Researcher: The surface this 72-residue minibinder covers is mostly helical, with several arginines and a hydrophobic patch. It belongs to dephospho-CoA kinase from Candidatus Pacearchaeota.

Target sequence: MIIGVTGSICSGTSTFMSFLNEKRFIGFSYSDILREELSKTGKEITRKNLQDIGDELRKKEGLGVLSRRMIEKMDNGKNYVVGNIRNPGEVEEFRKEFGDNFILIRLDADFQVRFDRARKRARENEPMELEAFKKMEERDLGENEEEHGQQHKRVFEMADFVIENNQGLGELKDKVDELLADLG

Starting binder: QDPLTRAEERVYGYMESEEFDGASEEEVARVVEEAGAEALAQAPPEAFFEYQDAIDDLLFKALQRLRERRRQ

Here is the predicted structure of the unmutated complex.
């Protein structure tokens, strides 16, 4: 079983993935794939070079290329969780390969809850302002992206299930247990 | 080299060390949080959440690797 995770800013995606990892799901991230690919080139690991190799791969091999590289690493009979899916082409690649054995989860929370989480994380000398948070969310969603960029909002619309994370760790863990029971 | 990439390399180096092999999950979390705090202190305002998300991902990766080694 492959669980893909997508989520709003400060919705708690890493915590959700950590609960699945405790349940023997093996986690993958796209950043690991990008770092592996960049290392083959001999170029220095930098944010720019990581972005450039991702753009190059998508241009040459299609929008689902990073998911294809993850799939090459997956074993039959094991469970996987894939974090921070922000591109429809990556979702389509998993669905093409695994059909109903791939489940996309949207993790979400009320705006005020996410904003409060952002403020708690902010540095004391750089308080999180409401308008700054809104701008960061717009950028994360990809609302101003051209059609070839990451389109996080489109991925939200593709989700099979939505899990609301408005409360504490215990409630989120219970929702993970319920999800796994429903998926059978 | 930017501050986030330096923090990532520090954590990846730590995950290959003997200190990591004997660490508790609490000790791993502390090491990742220290590296992350250094990066966040230098984060451009517009990249602050990108840095936070990357540090959260590093913590997940480190804890996963520790759990895998203990399951051998």
């Amino acid at each position: 079983m492959i669980i893909g995770v997508t989520g709003s800013i400060c919705s708690g995606t890493s915590t959700f993935m950590s609960f699945l990892n405790e349940k023997r799901f093996i986690g993958f991230s796209y950043s690991d794939i990008l770092r592996e690919e960049l290392s083959k080139t001999g170029k220095e690991i930098t944010r720019k070079n990581l972005q450039d190799i991702g753009d190059e791969l998508r241009k040459k091999e299609g929008l689902g290329v990073l998911s294809r590289r993850m799939i090459e690493k997956m074993d039959n009979g094991k469970n996987y969780v894939v974090g921070n899916i922000r591109n429809p082409g990556e979702v389509e690649e998993f669905r093409k390969e695994f059909g109903d054995n791939f489940i996309l989860i949207r993790l979400d929370a009320d705006f005020q809850v996410r904003f409060d989480r952002a403020r708690k994380r902010a540095r004391e000398n750089e308080p999180m302002e409401l308008e700054a948070f809104k701008k960061m969310e717009e950028r994360d969603l990809g609302e101003n992206e051209e059609e070839h960029g990451q389109q996080h909002k489109r991925v939200f619309e593709m989700a099979d299930f939505v899990i609301e994370n408005n409360q504490g760790l215990g409630e989120l863990k219970d929702k993970v247990d319920e999800l796994l029971a429903d998926l059978g | 080299q930017d501050p986030l990439t330096r923090a990532e390399e520090r954590v990846y180096g730590y995950m290959e060390s003997e200190e990591f092999d004997g660490a508790s999950e609490e000790e791993v979390a502390r090491v990742v949080e220290e590296a992350g705090a250094e990066a966040l202190a230098q984060a451009p305002p517009e990249a602050f959440f990108e840095y936070q998300d990357a540090i959260d991902d590093l913590l997940f990766k480190a804890l996963q690797r520790l759990r895998e080694r203990r399951r051998q």

Modeller: The binder's fourth helix supplies most of the interface, with help from its first and third. All structures and binding outcomes here are computed predictions, not measurements.

Researcher: Before I put L4N on the order sheet, does it hurt binding?

Modeller: No, it is predicted to be essentially neutral. In binder helix 1, L4 rests against target R47, while the smaller, polar asparagine finds no steady partner. Binder E8 also loses its salt bridge to R47, so these contacts appear dispensable. The start remains the running best.

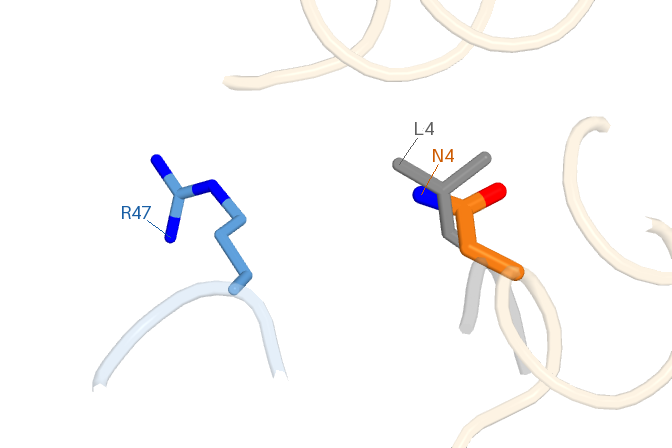
L4N beside target R47, with the old side chain gray, the new one orange and target residues blue. These views use one predicted model apiece and draw its polar contacts as dashes; a bond that most other predictions lack is treated as absent in the text.

Researcher: Does D56N with R71Y make the binder stick better?

Modeller: No, predicted binding is worse. In helix 4, neutralizing D56 trades a salt bridge to target R121 for contact with target S14. Tyrosine at 71 avoids the like-charge pairing with target R24 but loses a hydrogen bond to target N21's backbone. Either substitution could be responsible, and neither is kept.

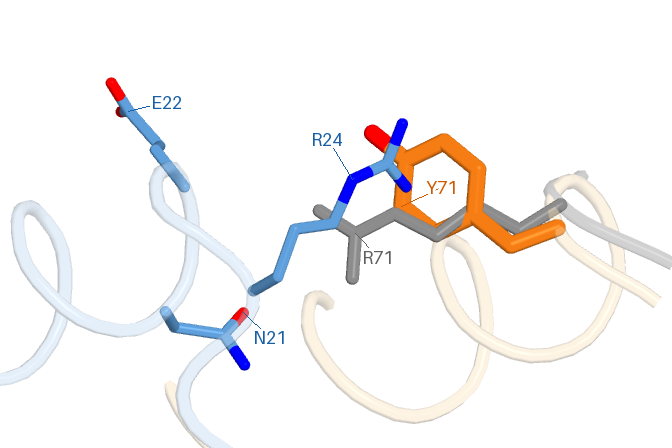
R71Y with target N21, E22 and R24.

Researcher: Does Q64S reduce binding?

Modeller: Yes, it is predicted to. Q64 in helix 4 lies against target N21 and G27, hydrogen bonding to the former and to the latter's backbone. Serine keeps only the N21 bond, probably because it is too short to span the gap. Q64 stays.

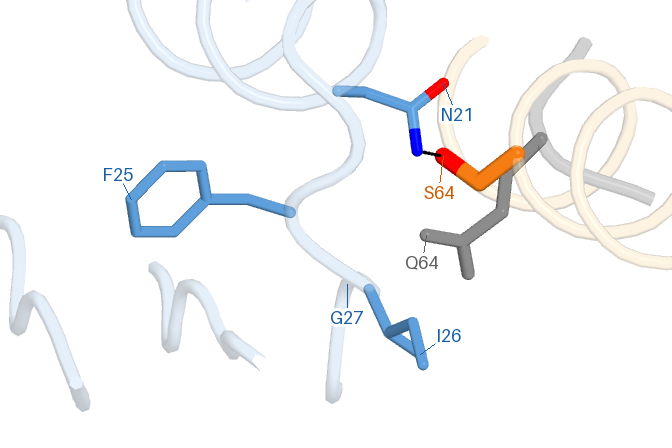
Q64S with target N21, F25, I26 and G27.

Researcher: Could D2N with F48D weaken the interaction?

Modeller: Yes, the pair is expected to weaken it and is dropped. Binder loop residue D2 only grazes target R47, and asparagine has no steady contact. F48 in helix 4 covers target R121, A122 and R123, which aspartate hardly reaches. Losing the ring is the likelier cause, though the pair does not isolate it.

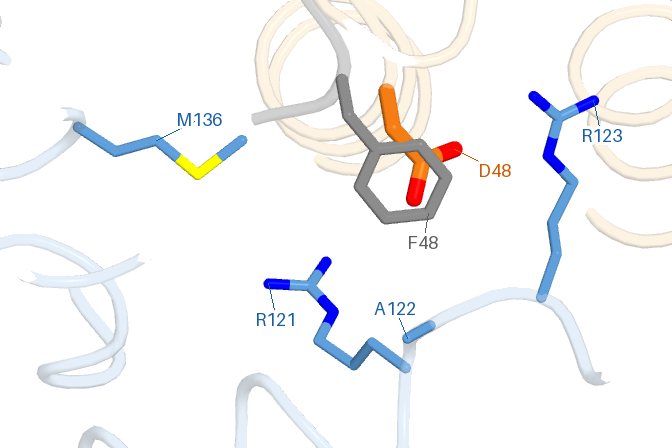
F48D with target R121, A122, R123 and M136.

Researcher: Would you label Q52F a gain, a loss or neutral?

Modeller: A predicted gain. Q52 in helix 4 touches target R121 and hydrogen bonds to its backbone. Phenylalanine still meets R121, bonding through its own backbone, and also reaches target C10, A118, M128 and M136. Covering this hydrophobic patch plausibly explains the gain, along with a new salt bridge from binder E33 to target R121. The Q52F design becomes the running best.

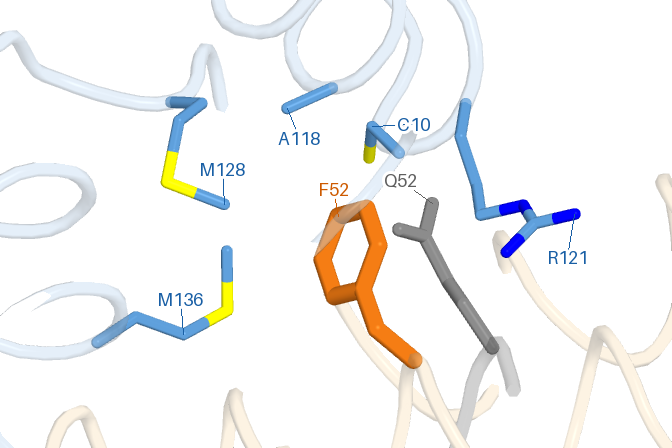
Q52F with target C10, A118, R121, M128 and M136.

Researcher: Before I order F49I with F52A on that background, does the pair hurt binding?

Modeller: Yes, predicted binding suffers. Alanine at 52 retains only target R121, giving up the hydrophobic patch. A helical turn away, isoleucine at 49 keeps target I9 and M136 and exchanges R86 and D140 for C10, M128 and F133. That apparently cannot make up for the missing rings, so both substitutions are dropped.

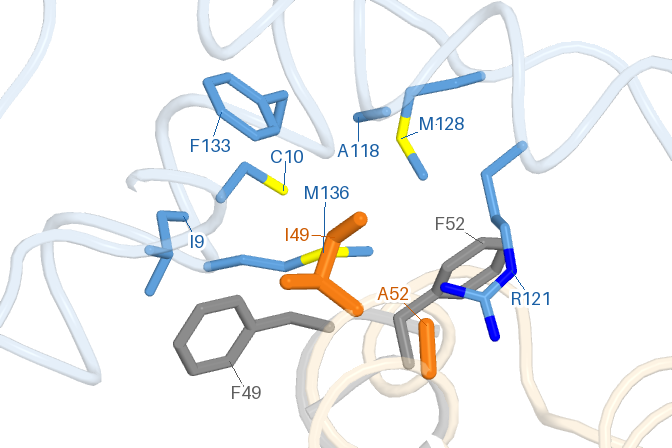
F49I and F52A, with the old binder laid onto the new pose, near target I9, C10, R121, M128 and M136.

Researcher: Does F49I with F52Y give a better grip?

Modeller: No, modelled binding stays roughly where it was, and the running best stands. Isoleucine touches target I9 and M136, while tyrosine keeps target C10, A118 and R121 but loses the methionines. Since this design shares F49I with the previous one, the difference suggests that position 52 needs a large side chain such as an aromatic.

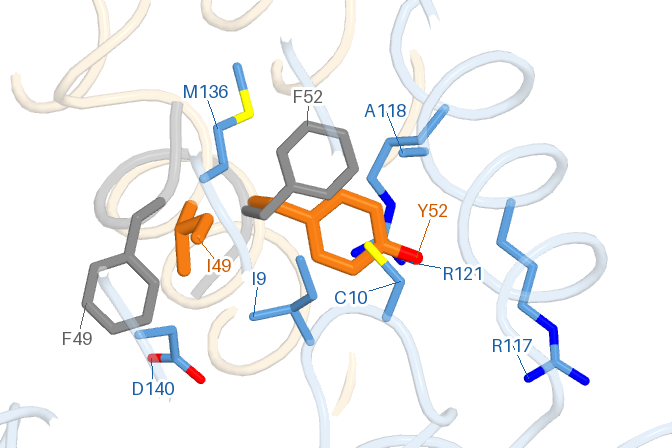
F52Y and F49I with target I9, C10, A118, R121 and M136.

Researcher: Does R71W reduce binding?

Modeller: No, predicted binding holds. At the end of helix 4, arginine sits near the similarly charged target R24. Tryptophan removes that charge and lies against target N21 and R24. With no net benefit, the repulsion may be minor, and R71 stays.

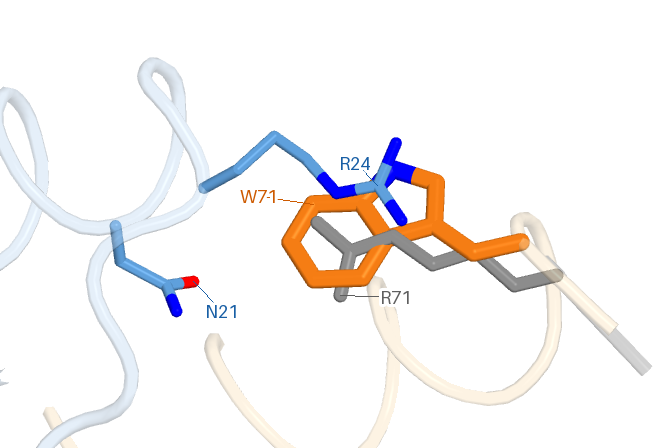
R71W with target N21 and R24.

Researcher: Could P45E together with R71W weaken the interaction?

Modeller: Unlikely; it is expected to stay similar. P45, early in helix 4, has no steady target contact, and glutamate merely brushes target A132 and M136. Tryptophan again meets target N21 and R24. Both ends of this helix seem tolerant, and neither substitution is carried forward.

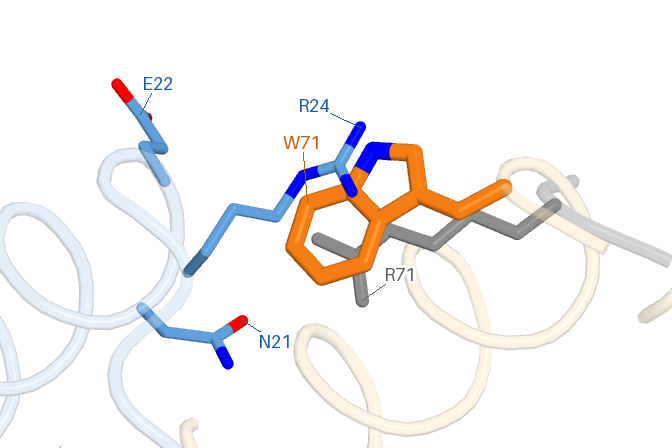
R71W with target N21, E22 and R24.

Researcher: Is E8D with E46Y a gain, a loss or neutral?

Modeller: Neutral, by prediction. In helix 1, the shorter aspartate keeps the salt bridge to target R35 but loses that to R47. In helix 4, tyrosine gives up a backbone hydrogen bond to target R139. New contacts from binder T5 to target T46 and R47 may compensate. The running best is unchanged.

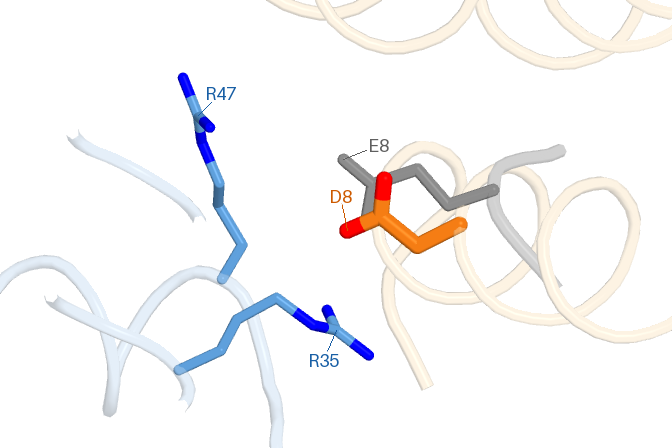
E8D with target R35 and R47.

Researcher: Before E33W goes on the order sheet, does it hurt binding?

Modeller: Yes, binding is predicted to suffer. E33 in helix 3 forms a salt bridge with target R121, which tryptophan can only lean against. Binder F52 also loses its hydrogen bond to R121 and its contact with target A118. The acid may hold that arginine in a useful position, and it stays.

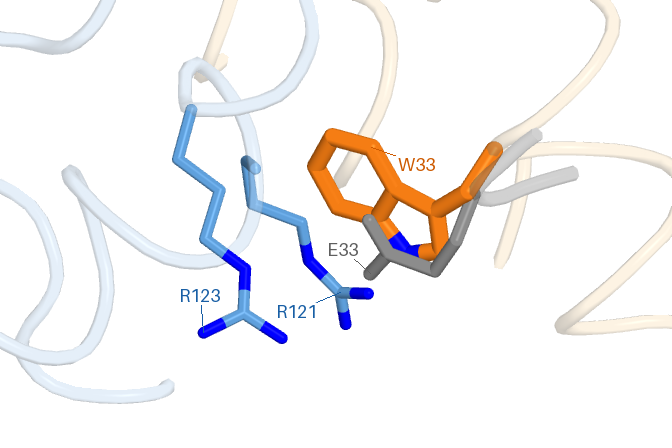
E33W with target R121 and R123.

Researcher: Does Y12K make the binder stick better?

Modeller: No, it makes computed binding worse. Y12 in helix 1 lies against target R35, whereas lysine makes no lasting contact. An aromatic ring offers arginine a broad face, while a flexible positive side chain is probably repelled. Y12 is retained.

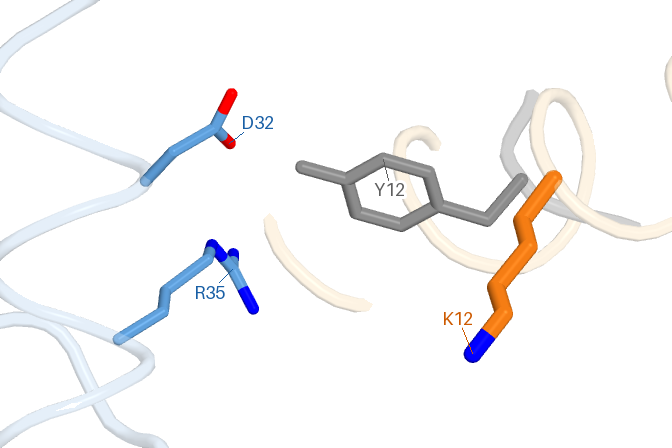
Y12K with target D32 and R35.

Researcher: Does E50R reduce binding?

Modeller: No, binding is predicted to hold. Reversing this helix 4 charge removes a salt bridge to target R47 and leaves arginine without a steady partner. That bridge may be worth little, as is common where water competes for the charges. The running best keeps E50.

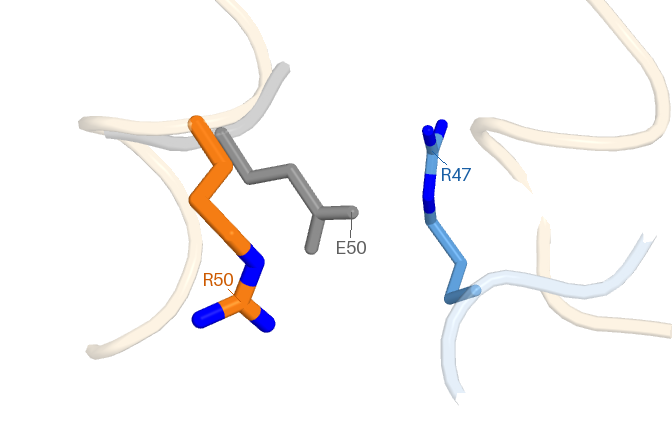
E50R with target R47.

Researcher: Could T5S weaken the interaction?

Modeller: Unlikely; the modelled interaction stays similar. T5 in helix 1 only skims target I45 and R47, and serine still skims R47. The hydroxyl survives and the lost methyl seems to matter little. The substitution is not adopted.

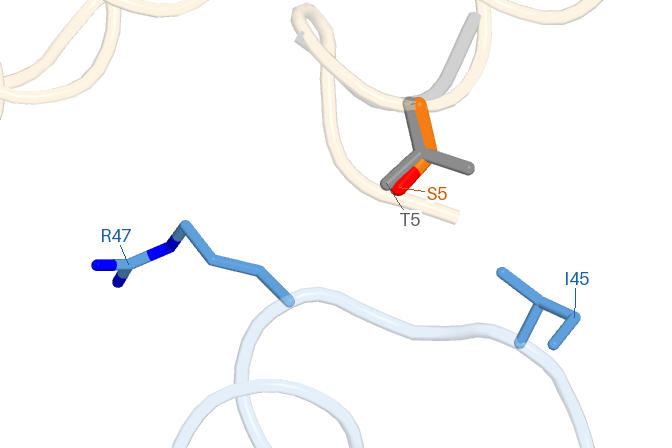
T5S with target I45 and R47.

Researcher: How would you label F60L with Q64R: gain, loss or neutral?

Modeller: A large predicted loss. In helix 4, F60 spreads across target M17, S18, N21 and G27, while leucine reaches only M17 and S18. Arginine at 64 keeps the bond to target G27's backbone and gains a salt bridge to target D32, but abandons N21. Both positions thus release target N21, which may explain the damage, though their shares cannot be separated. Neither is kept.

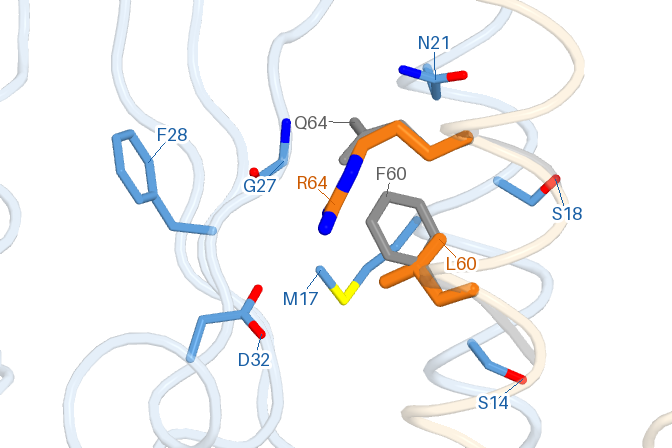
F60L and Q64R with target M17, S18, N21, G27 and D32.

Researcher: Before I order E34D, does it hurt binding?

Modeller: No, the prediction is essentially neutral. E34 in helix 3 scarcely meets target R123, while aspartate forms a salt bridge with it. The charges match, yet the new contact brings no clear benefit, and the running best stands.

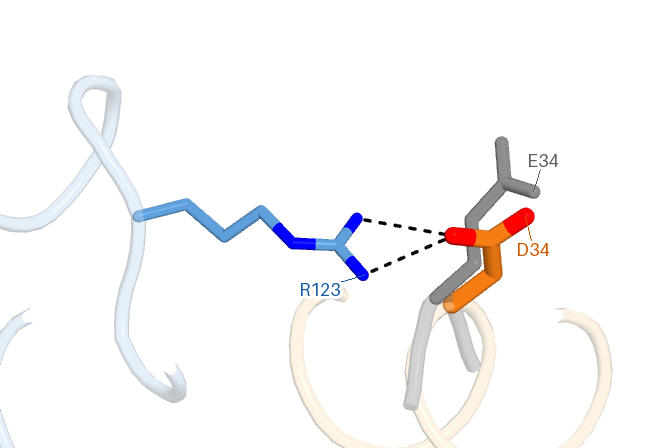
E34D with target R123.

Researcher: Does E34D combined with F49V make the binder stick better?

Modeller: Yes, it improves predicted binding, and both join Q52F in the running best. D34 again pairs with target R123. Valine at 49 keeps target M136 and D140 but releases I9 and R86. As E34D alone is neutral, the gain seems to need F49V, by itself or in combination. The contacts do not explain why the smaller side chain helps.

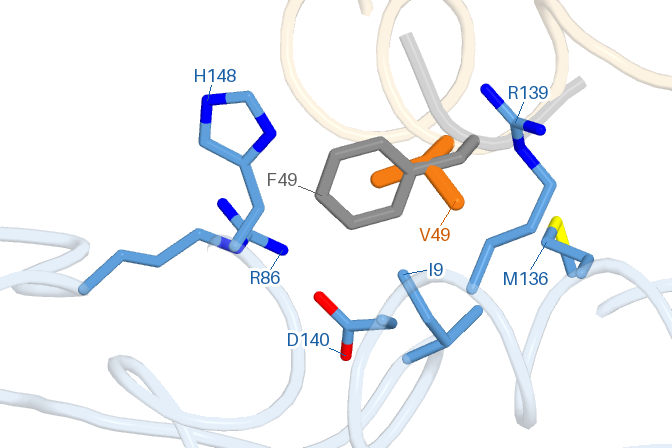
F49V with target I9, R86, M136 and D140.

Researcher: Does adding R67H and R71W reduce binding?

Modeller: No, computed binding holds. In helix 4, histidine loses R67's salt bridge to target E22 and hydrogen bonds to target S18, but touches both and still bonds to target N21. Tryptophan lies against target N21 and R24. New contacts from binder L59, F60 and L63 around target S14 and S18 may offset the losses. Neither substitution is adopted.

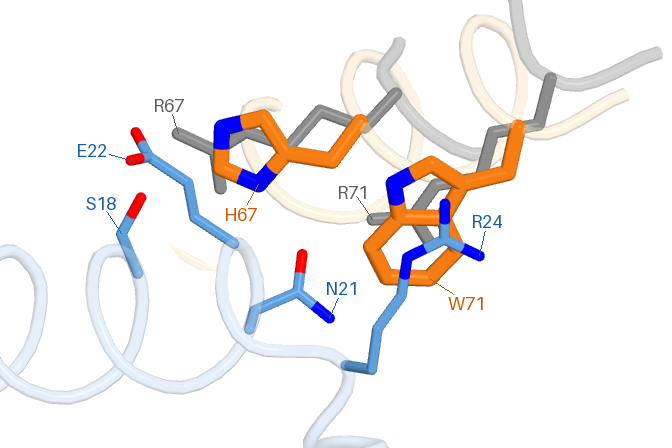
R67H and R71W with target S18, N21, E22 and R24.

Researcher: Which design is best overall?

Modeller: The one carrying E34D, F49V and Q52F. It is predicted to bind far better than the start, with a confidently modelled interface.

Final binder: QDPLTRAEERVYGYMESEEFDGASEEEVARVVEDAGAEALAQAPPEAFVEYFDAIDDLLFKALQRLRERRRQ

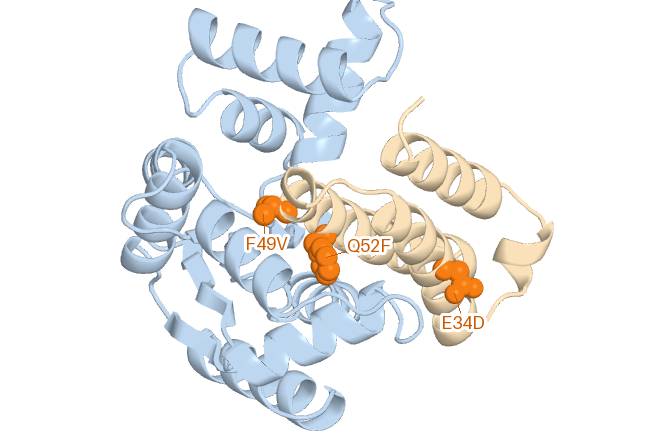
The final complex, with the target pale blue, the binder pale orange and the side chains from E34D, F49V and Q52F as orange spheres.

Researcher: What does this target want from a binder?

Modeller: The predictions favor an aromatic at binder position 52, facing the target patch around C10, A118, M128 and M136. Further along helix 4, they favor keeping F60 and Q64 together against target N21 and G27, with glutamine's reach and hydrogen bonding at 64. Facing the target's arginines, they favor an acid at 33 for R121 and an aromatic at 12 for R35. Valine at 49 is favored alongside aspartate at 34, which meets target R123.

They disfavor serine at 64, tryptophan at 33 and lysine at 12. F48D, F52A, D56N and especially F60L with Q64R also call for caution, although that evidence comes from paired substitutions. Binder positions 4, 5, 8, 45, 46, 50 and 67 tolerate the changes tried, as 71 tolerates tryptophan, without predicted gain. Adding or removing a salt bridge often changes little, so each needs judging in its surroundings.